Stepwise mutation of a minibinder against a Paenibacillus nuclease-related domain-containing protein

Target sequence: MQPIIWASVALTLIYLIYKLFRRGKSSAAKAAGNEGERNTAHQLKFIGSEYKVLNSRHVQAGGSSQEFDHIVVGPNGVFHIDSKNWSGEIRFTEQGLERSKEGHKGDPTAQLYRHEFVLKELLREHKQQADIVGVICFTNPDSHIVGKSPAFATVKLDRLAHFIKTYKPKKTLSPQQVAAIAKLILEHGRSSK

Starting minibinder sequence: QEEEREILRALKKVYRTFLRMASKIKKYDDDEEDDFYRFMFKMLMIYLYEFEDLLEFFEEILQ

Computed backbone of the complex, before any changes:
């Protein structure tokens, strides 16, 4: 029997056990993430009354359900924002995302691709047309961003509202369209808090 | 443990490949209303989700 076969079986069993226990994930990592989300939600309060801000939402469409940190609907589009409270250098390379302070762990853009898919499907299923804009918001003041995501905007927390308000859309939405899309998102989701 | 590290390296390579494909497929789905690219985008999102879980698992056991 090849040692690789035994190692693969053992790893599969350990992974299944880990997945069962993962629901009790470390609260330190969750607390740091929650702080970043709160800081972003606070900044979004100042974005303006023409925007509808939806924080901490589960949204279901296209056979997928995803948890969104923040969704902002305004005259210039639908913004989905993922907050990352990471410190140190964050480098976007051809080989993926690199972080100086921690080992590589899932690219944050992967989550935004999933979020983008869910929002696209929701709007398509209900015949709504809007710019859908993915944003990675780095909330830690000690973060330093190098390079560019190939698909999504990357901003520091203090620049988030400015980025949203100055985004030039392909299609401008009326206040009625903004309200309709925000309602649609609420109807096909729920608060995750 | 040596074998576990080889598996992790291979999974990261596959994961990075899927991210590169996702960027291209998102662009085509944005530019064209085509059922093929819509389906491909859906499948990639499912695979990326499972690979993230698997990568997190391997990284935690190898700390």
């Amino acid at each position: 029997m090849q040692p690789i076969i035994w190692a693969s079986v053992a790893l599969t069993l350990i992974y299944l056990i880990y997945k069962l226990f993962r629901r009790g994930k470390s609260s330190a990592a969750k607390a740091a993430g929650n702080e970043g989300e709160r800081n972003t939600a606070h900044q979004l309060k100042f974005i303006g009354s023409e925007y509808k801000v939806l924080n901490s939402r589960h949204v279901q469409a296209g056979g997928s359900s995803q948890e969104f940190d923040h969704i902002v609907v305004g005259p210039n589009g639908v913004f989905h924002i993922d907050s990352k409270n990471w410190s140190g250098e964050i480098r976007f390379t051809e080989q993926g995302l690199e972080r100086s302070k921690e080992g590589h762990k899932g690219d944050p853009t992967a989550q935004l691709y999933r979020h983008e898919f869910v929002l696209k499907e929701l709007l398509r299923e209900h015949k709504q047309q809007a710019d859908i804009v993915g944003v990675i918001c780095f909330t830690n003041p000690d973060s330093h961003i190098v390079g560019k995501s190939p698909a999504f905007a990357t901003v520091k927390l203090d620049r988030l509202a400015h980025f949203i308000k100055t985004y030039k859309p392909k299609k401008t939405l009326s206040p009625q369209q903004v309200a309709a899309i925000a309602k649609l998102i609420l109807e096909h989701g729920r608060s995750s808090k | 443990q040596e074998e576990e590290r080889e598996i992790l390296r291979a999974l990261k390579k596959v994961y990075r490949t899927f991210l590169r494909m996702a960027s291209k497929i998102k662009k085509y789905d944005d530019d064209e209303e085509d059922d093929f690219y819509r389906f491909m985008f859906k499948m990639l999102m499912i695979y990326l989700y499972e690979f993230e879980d698997l990568l997190e698992f391997f990284e935690e056991i190898l700390q």

All structures and binding outcomes described here were computed, not measured.

1. Against the target, the E3R variant was predicted to perform on par with the starting design, which remained the current lead. The starting design had no reliable placement on the target, and the arginine, near the beginning of binder helix 1, found no lasting partner.

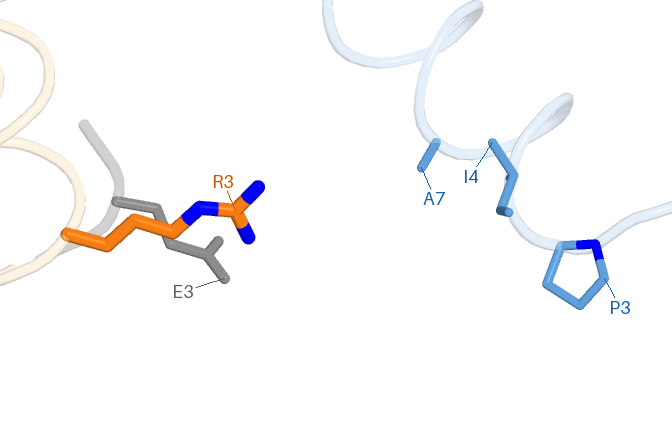
E3R near target P3, I4 and A7, with the old side chain in gray, the new one in orange and target residues in blue. Here and below, any dashes link polar atoms that lie close in one sampled model; the discussion ignores those that don't recur across predictions.

2. With the current lead as the baseline, F41L left predicted affinity about level and was not kept. The smaller hydrophobic side chain, in binder helix 2, only grazed target Y113.

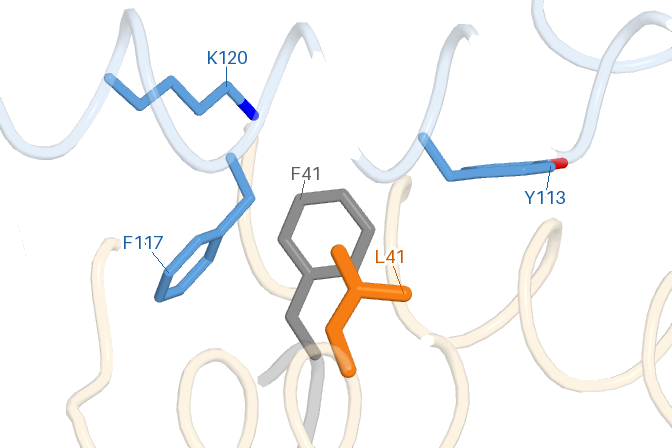
F41L with target Y113, F117 and K120.

3. For the variant combining K26M, E52K and E59Y, the predicted result was a loss of binding relative to the current lead. The mutations removed a positive charge from helix 1 and two negative charges from helix 2, reversing one of the latter. Neither design docked convincingly, so no contact explained the loss, and all three were discarded.

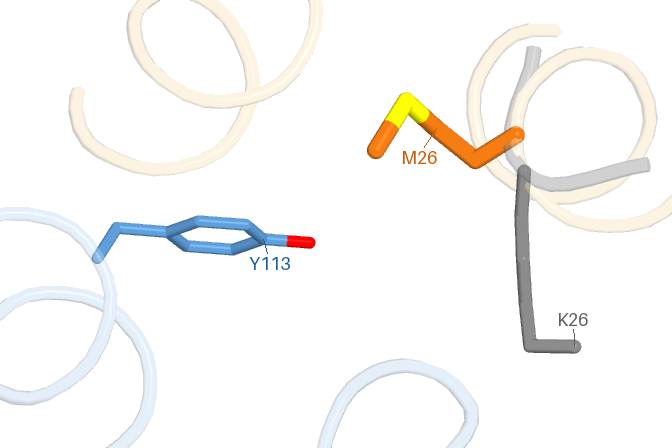
K26M near target Y113, with the old binder overlaid on the new pose.

4. Versus the current lead, the E50G variant was predicted to be an equally good binder and was not adopted. Removing this acidic side chain from helix 2 left the binding mode undefined.

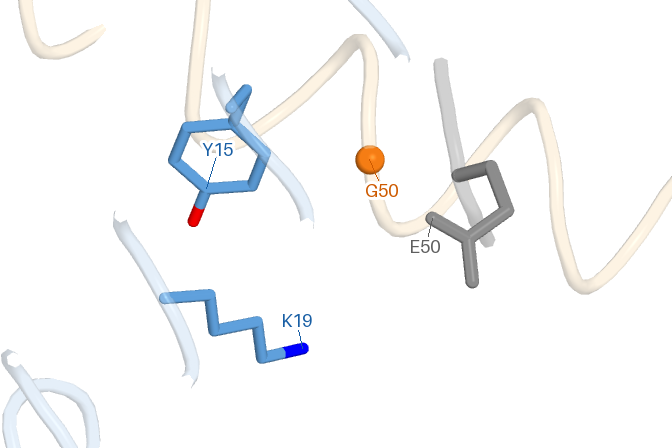
E50G near target Y15 and K19.

5. R20K seemed to leave predicted affinity intact, and the current lead stood. The lysine preserved the positive charge at this helix 1 position and made only marginal contact with target E94.

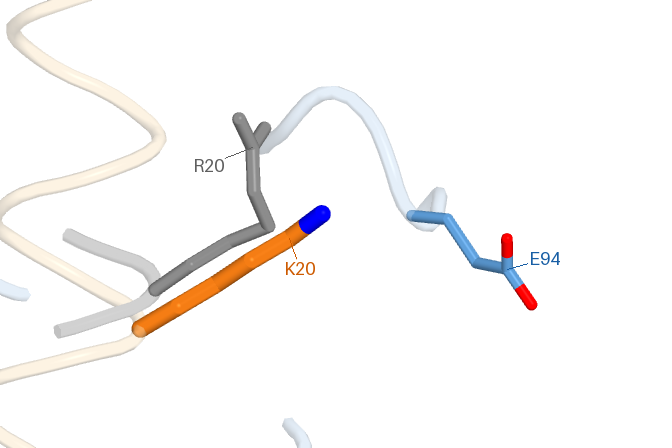
R20K with target E94.

6. R16W was predicted to be neutral for binding relative to the current lead and was set aside. A large aromatic ring in place of the helix 1 arginine still gave no dependable pose.

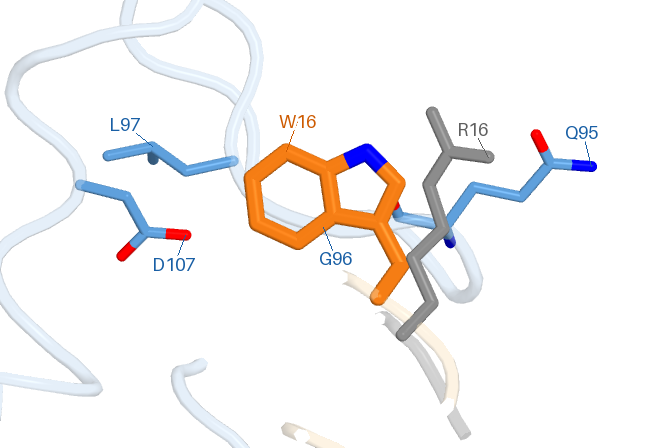
R16W near target Q95, G96, L97 and D107.

7. Against the target, the A22G variant was predicted to perform better, and it became the current lead. The glycine, in helix 1, lay in light contact with target Y113. Losing a methyl group may have eased the approach to that ring in this design, although the uncertain pose of the parent prevented a direct comparison.

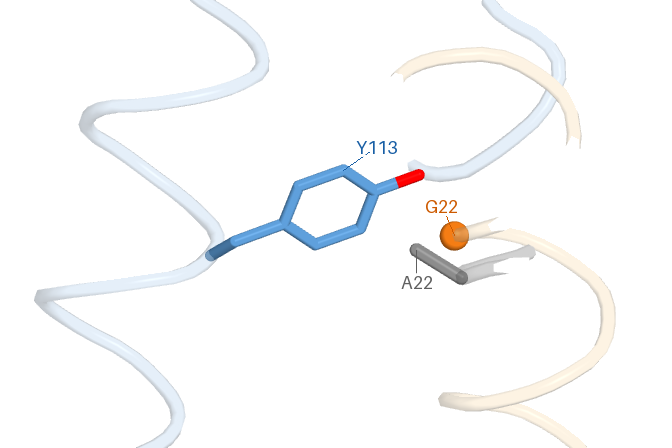
A22G with target Y113.

8. Taking the current lead as the baseline, E56Y kept predicted affinity about the same and was not retained. Binder E56, in helix 2, had formed a salt bridge with target R22 and packed against target K105. The tyrosine lay against both residues, so the added packing may have compensated for the lost charge pair.

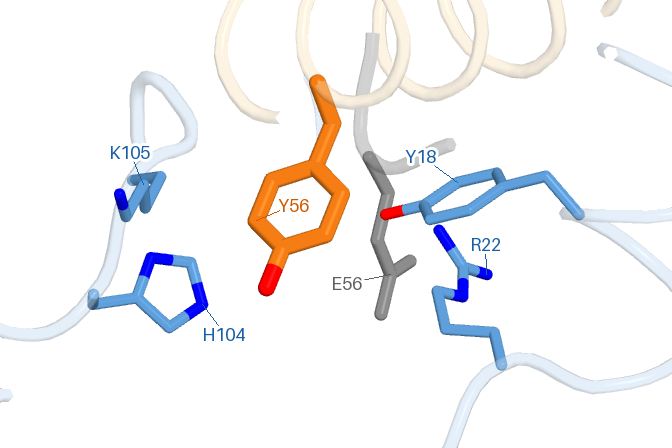
E56Y with target Y18, R22, H104 and K105.

9. For the variant carrying E33D, M45G and E52N, the computed result was a gain in binding, and all three mutations entered the current lead. In the binder loop, E33 had lacked a steady partner, and D33 only brushed target R124. In helix 2, M45 had packed against target R114 and F117, whereas G45 lightly touched target A110, Y113 and R114. Position 52 exchanged a salt bridge with target R114 for a hydrogen bond to target H104.

Helix 1 also engaged differently. Binder Y15 gained a hydrogen bond to target D107, the G22 backbone gained one to target Y113, and K26 packed against target A151. Binder L19 lost contacts with target A110 and Y113, and R20 lost its bond to the target E94 backbone. Smaller side chains may have allowed the helices to settle more favorably, but no single mutation could be credited.

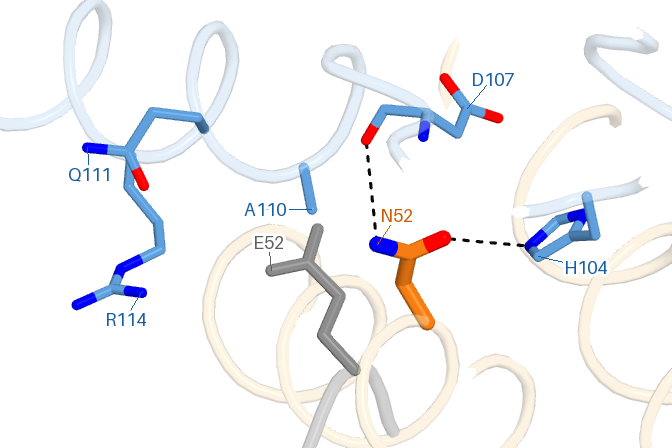
E52N with target H104, D107, A110, Q111 and R114.

10. Versus the current lead, the S23G variant was predicted to be a much weaker binder and was rejected. Binder S23, in helix 1, had packed against target P150 and hydrogen-bonded through its backbone to target Y113. With glycine, the binder no longer had a well-defined pose. Glycine retains the backbone bonding groups, so a plausible cause was that consecutive glycines at positions 22 and 23 made the helix too flexible.

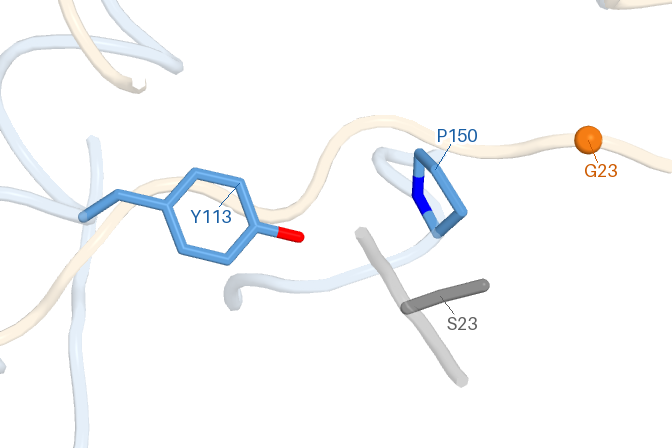
S23G near target Y113 and P150, with the variant overlaid on the earlier design's pose.

11. E4Q together with L48A seemed to diminish predicted affinity sharply, and neither was carried forward. Position 4, in helix 1, made no steady contact in either form. Binder L48, in helix 2, had packed against target A110 and Y113, and the shorter alanine held neither. Binder Y15 also lost its contacts with target H104 and D107, and the G22 backbone lost its bond to target Y113. New contacts from binder L19, S23 and I46 did not make up the difference. Loss of the leucine's hydrophobic packing was the likelier cause, although L48A was not tested alone.

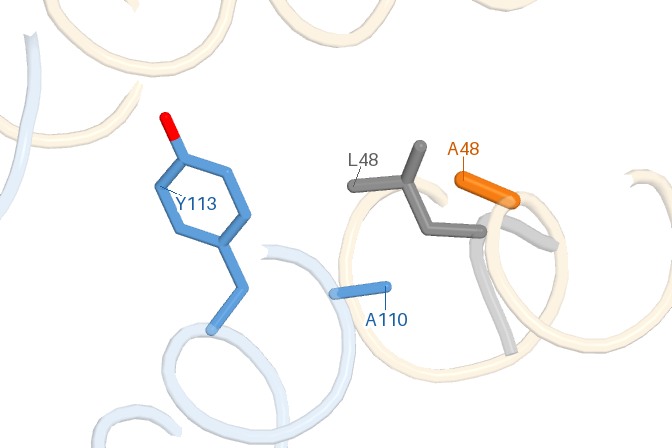
L48A with target A110 and Y113.

12. K26R was predicted to be strongly beneficial for binding, and the variant became the current lead. Binder K26, in helix 1, had formed a salt bridge with target E116 and packed against target Y113, A151 and F152. The arginine kept the salt bridge and the F152 contact and added a hydrogen bond to the target A151 backbone. Its guanidinium group offers several hydrogen-bond donors across a flat surface, which probably let it serve the carboxylate and the backbone at once. The gain came despite the loss of the backbone bonds from binder G22 and S23 to target Y113 and of S23 packing against target P150.

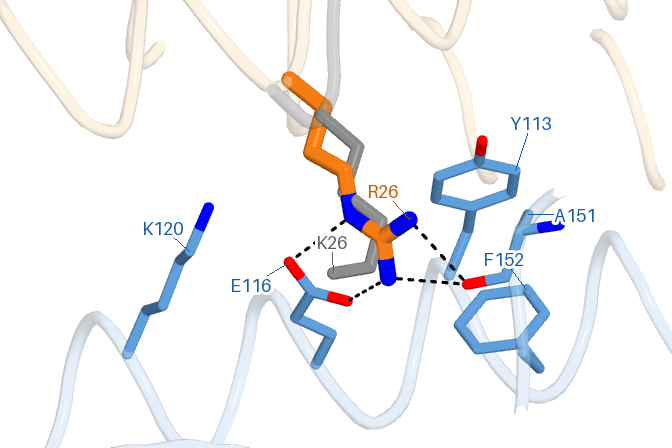
K26R with target Y113, E116, K120, A151 and F152.

13. Against the target, the variant with D30W, L54M and E59R was predicted to perform worse than the current lead and was dropped. Binder D30, in helix 1, had formed a salt bridge with target K120 while sitting close to the like charge of target E116. The tryptophan instead packed against target F117, K120 and E121, and neighboring binder D29 lost its salt bridges to target K120 and R124. In helix 2, M54 packed against target Y15 as the leucine had. Binder E59 had packed against target G103 and H104 and bonded to the H104 backbone, whereas R59 hardly reached H104. Binder E60 lost a hydrogen bond to target Y18, while E3 and I7 gained packing near the target's N terminus. The lost polar contacts may have outweighed the new packing, but the mutations' effects could not be separated.

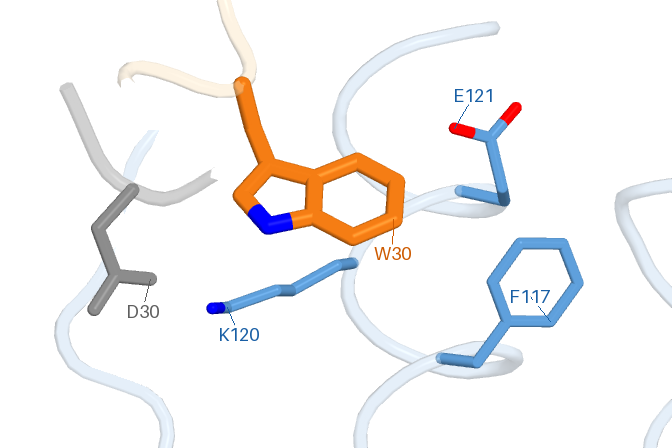
D30W with target F117, K120 and E121, with the old binder overlaid on the new pose.

14. With the current lead as the baseline, the combination of R26M, E56M and F57Y lowered predicted affinity and was not kept. Binder M26 packed against target Y113, E116 and F152 but could not reproduce the arginine's salt bridge or its bond to the target backbone. In helix 2, M56 retained packing near target K105 while giving up the salt bridge to target R22 and a hydrogen bond to the target G106 backbone. Binder F57 had touched target I14, Y15 and Y18, whereas the tyrosine touched only Y18. Binder G22 and S23 regained their bonds to target Y113, but D29 lost its salt bridge to target R124. The result was consistent with a need for arginine at position 26, although the other mutations may have contributed.

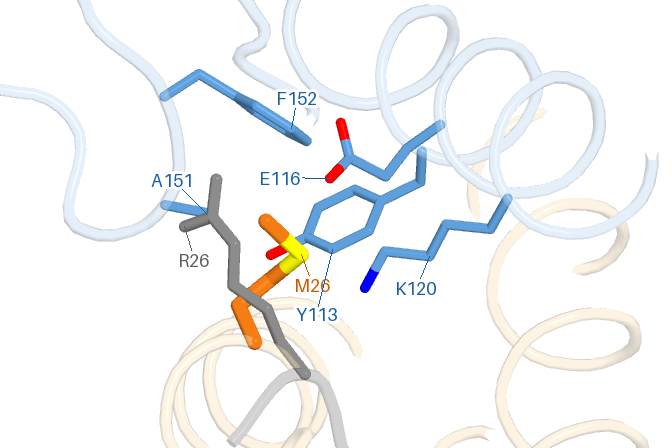
R26M with target Y113, E116, K120, A151 and F152, with the old binder overlaid on the new pose.

15. For the D30F variant, the predicted result was a loss of binding, and the current lead was unchanged. The phenylalanine packed against target F117, K120, E121 and R124 and removed the like-charge pairing with target E116. However, the salt bridge from position 30 to target K120 disappeared, as did both salt bridges of binder D29 and the bond from binder E60 to target Y18. This single mutation repeated the pattern seen with tryptophan, suggesting that the charged patch was better served by paired aspartates than by an aromatic ring.

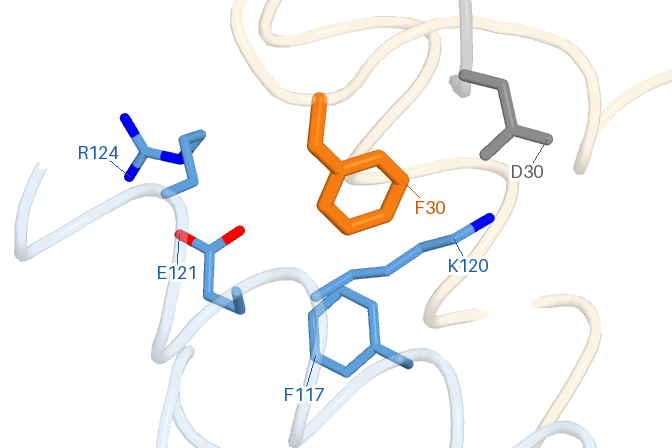
D30F with target F117, K120, E121 and R124, with the old binder overlaid on the new pose.

16. Versus the current lead, the variant with G22A and E50Q was predicted to be the stronger binder, and it took over as the current lead. The restored alanine packed against target Y113, which the glycine had only grazed. Position 50, in helix 2, traded a salt bridge with target K19 for packing against target Y15. The pose shifted: binder Y47 met target S8 and L11, and binder Y49 met target Y15. Binder L44 left target Y113, and binder L54 and F57 left target Y15. Alanine may have stiffened helix 1 while glutamine favored the new seating, but neither was isolated. Since the opposite exchange at position 22 had helped in variant 7, the preference there possibly depended on the surrounding sequence and pose.

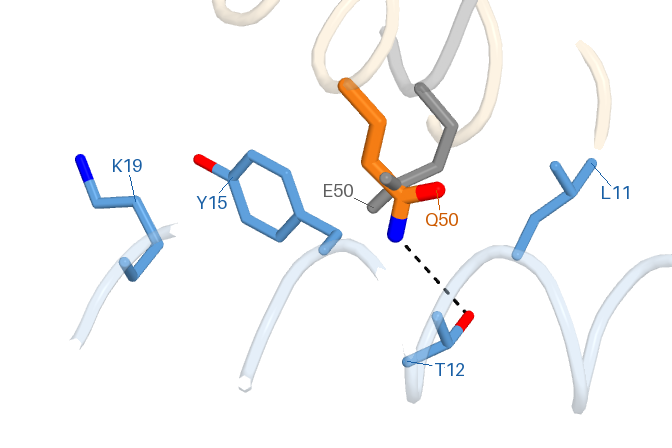
E50Q with target L11, T12, Y15 and K19.

17. Y15M in the binder seemed to diminish predicted affinity greatly and was rejected. This helix 1 tyrosine had both packed against and hydrogen-bonded to target D107. Methionine, lacking the ring and hydroxyl, barely reached that residue. Binder N52 and L55 also lost their contacts with target R99, and binder Q63 lost its bond to the target K101 backbone. The tyrosine therefore probably helped hold the binder against this whole target loop.

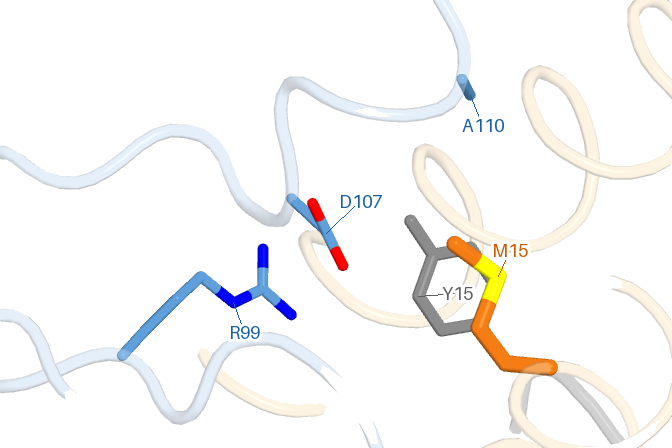
Binder Y15M with target R99, D107 and A110.

The best design overall was variant 16, which had a confidently modelled interface and was predicted to bind far better than the starting design. It carried K26R, E33D, M45G, E50Q and E52N, with position 22 returned to alanine.

Final minibinder sequence: QEEEREILRALKKVYRTFLRMASKIRKYDDDEDDDFYRFMFKMLGIYLYQFNDLLEFFEEILQ

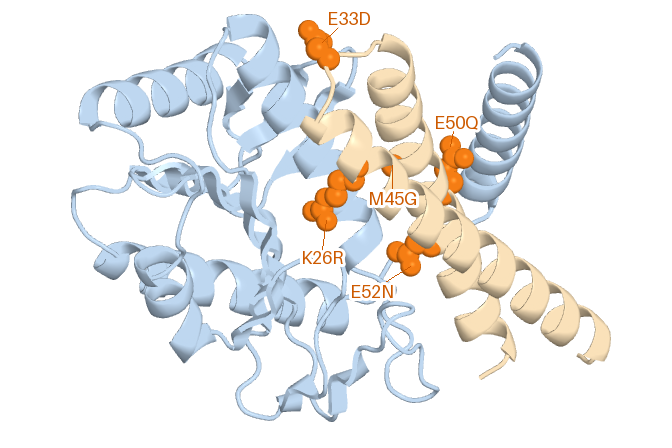
The final complex, with the target in pale blue, the binder in pale orange and side chains that differ from the start as orange spheres.

The predictions favored three polar anchors on binder helix 1: tyrosine at position 15 to bond with target D107, arginine at 26 to link target E116 with the A151 backbone, and aspartates at 29 and 30 to meet target K120 and R124. Single mutations supported the choices at 15, 26 and 30. Between these anchors, the modelled interface placed hydrophobic side chains against target Y113, with a small one at binder position 22 and larger ones at 41 and 48.

Along helix 2, the final model favored aromatic residues at 47, 49 and 57 against the target's N-terminal helix, neutral amides at 50 and 52, and acids at 53, 56 and 59 facing target K19, R22 and R99. These preferences were less firmly established, and position 56 tolerated tyrosine in an earlier design. The predictions argued against glycine at 23 beside another glycine, aromatic residues at 30 and methionine at 15. Less directly, they disfavored shortening L48 or removing the positive charge at 26.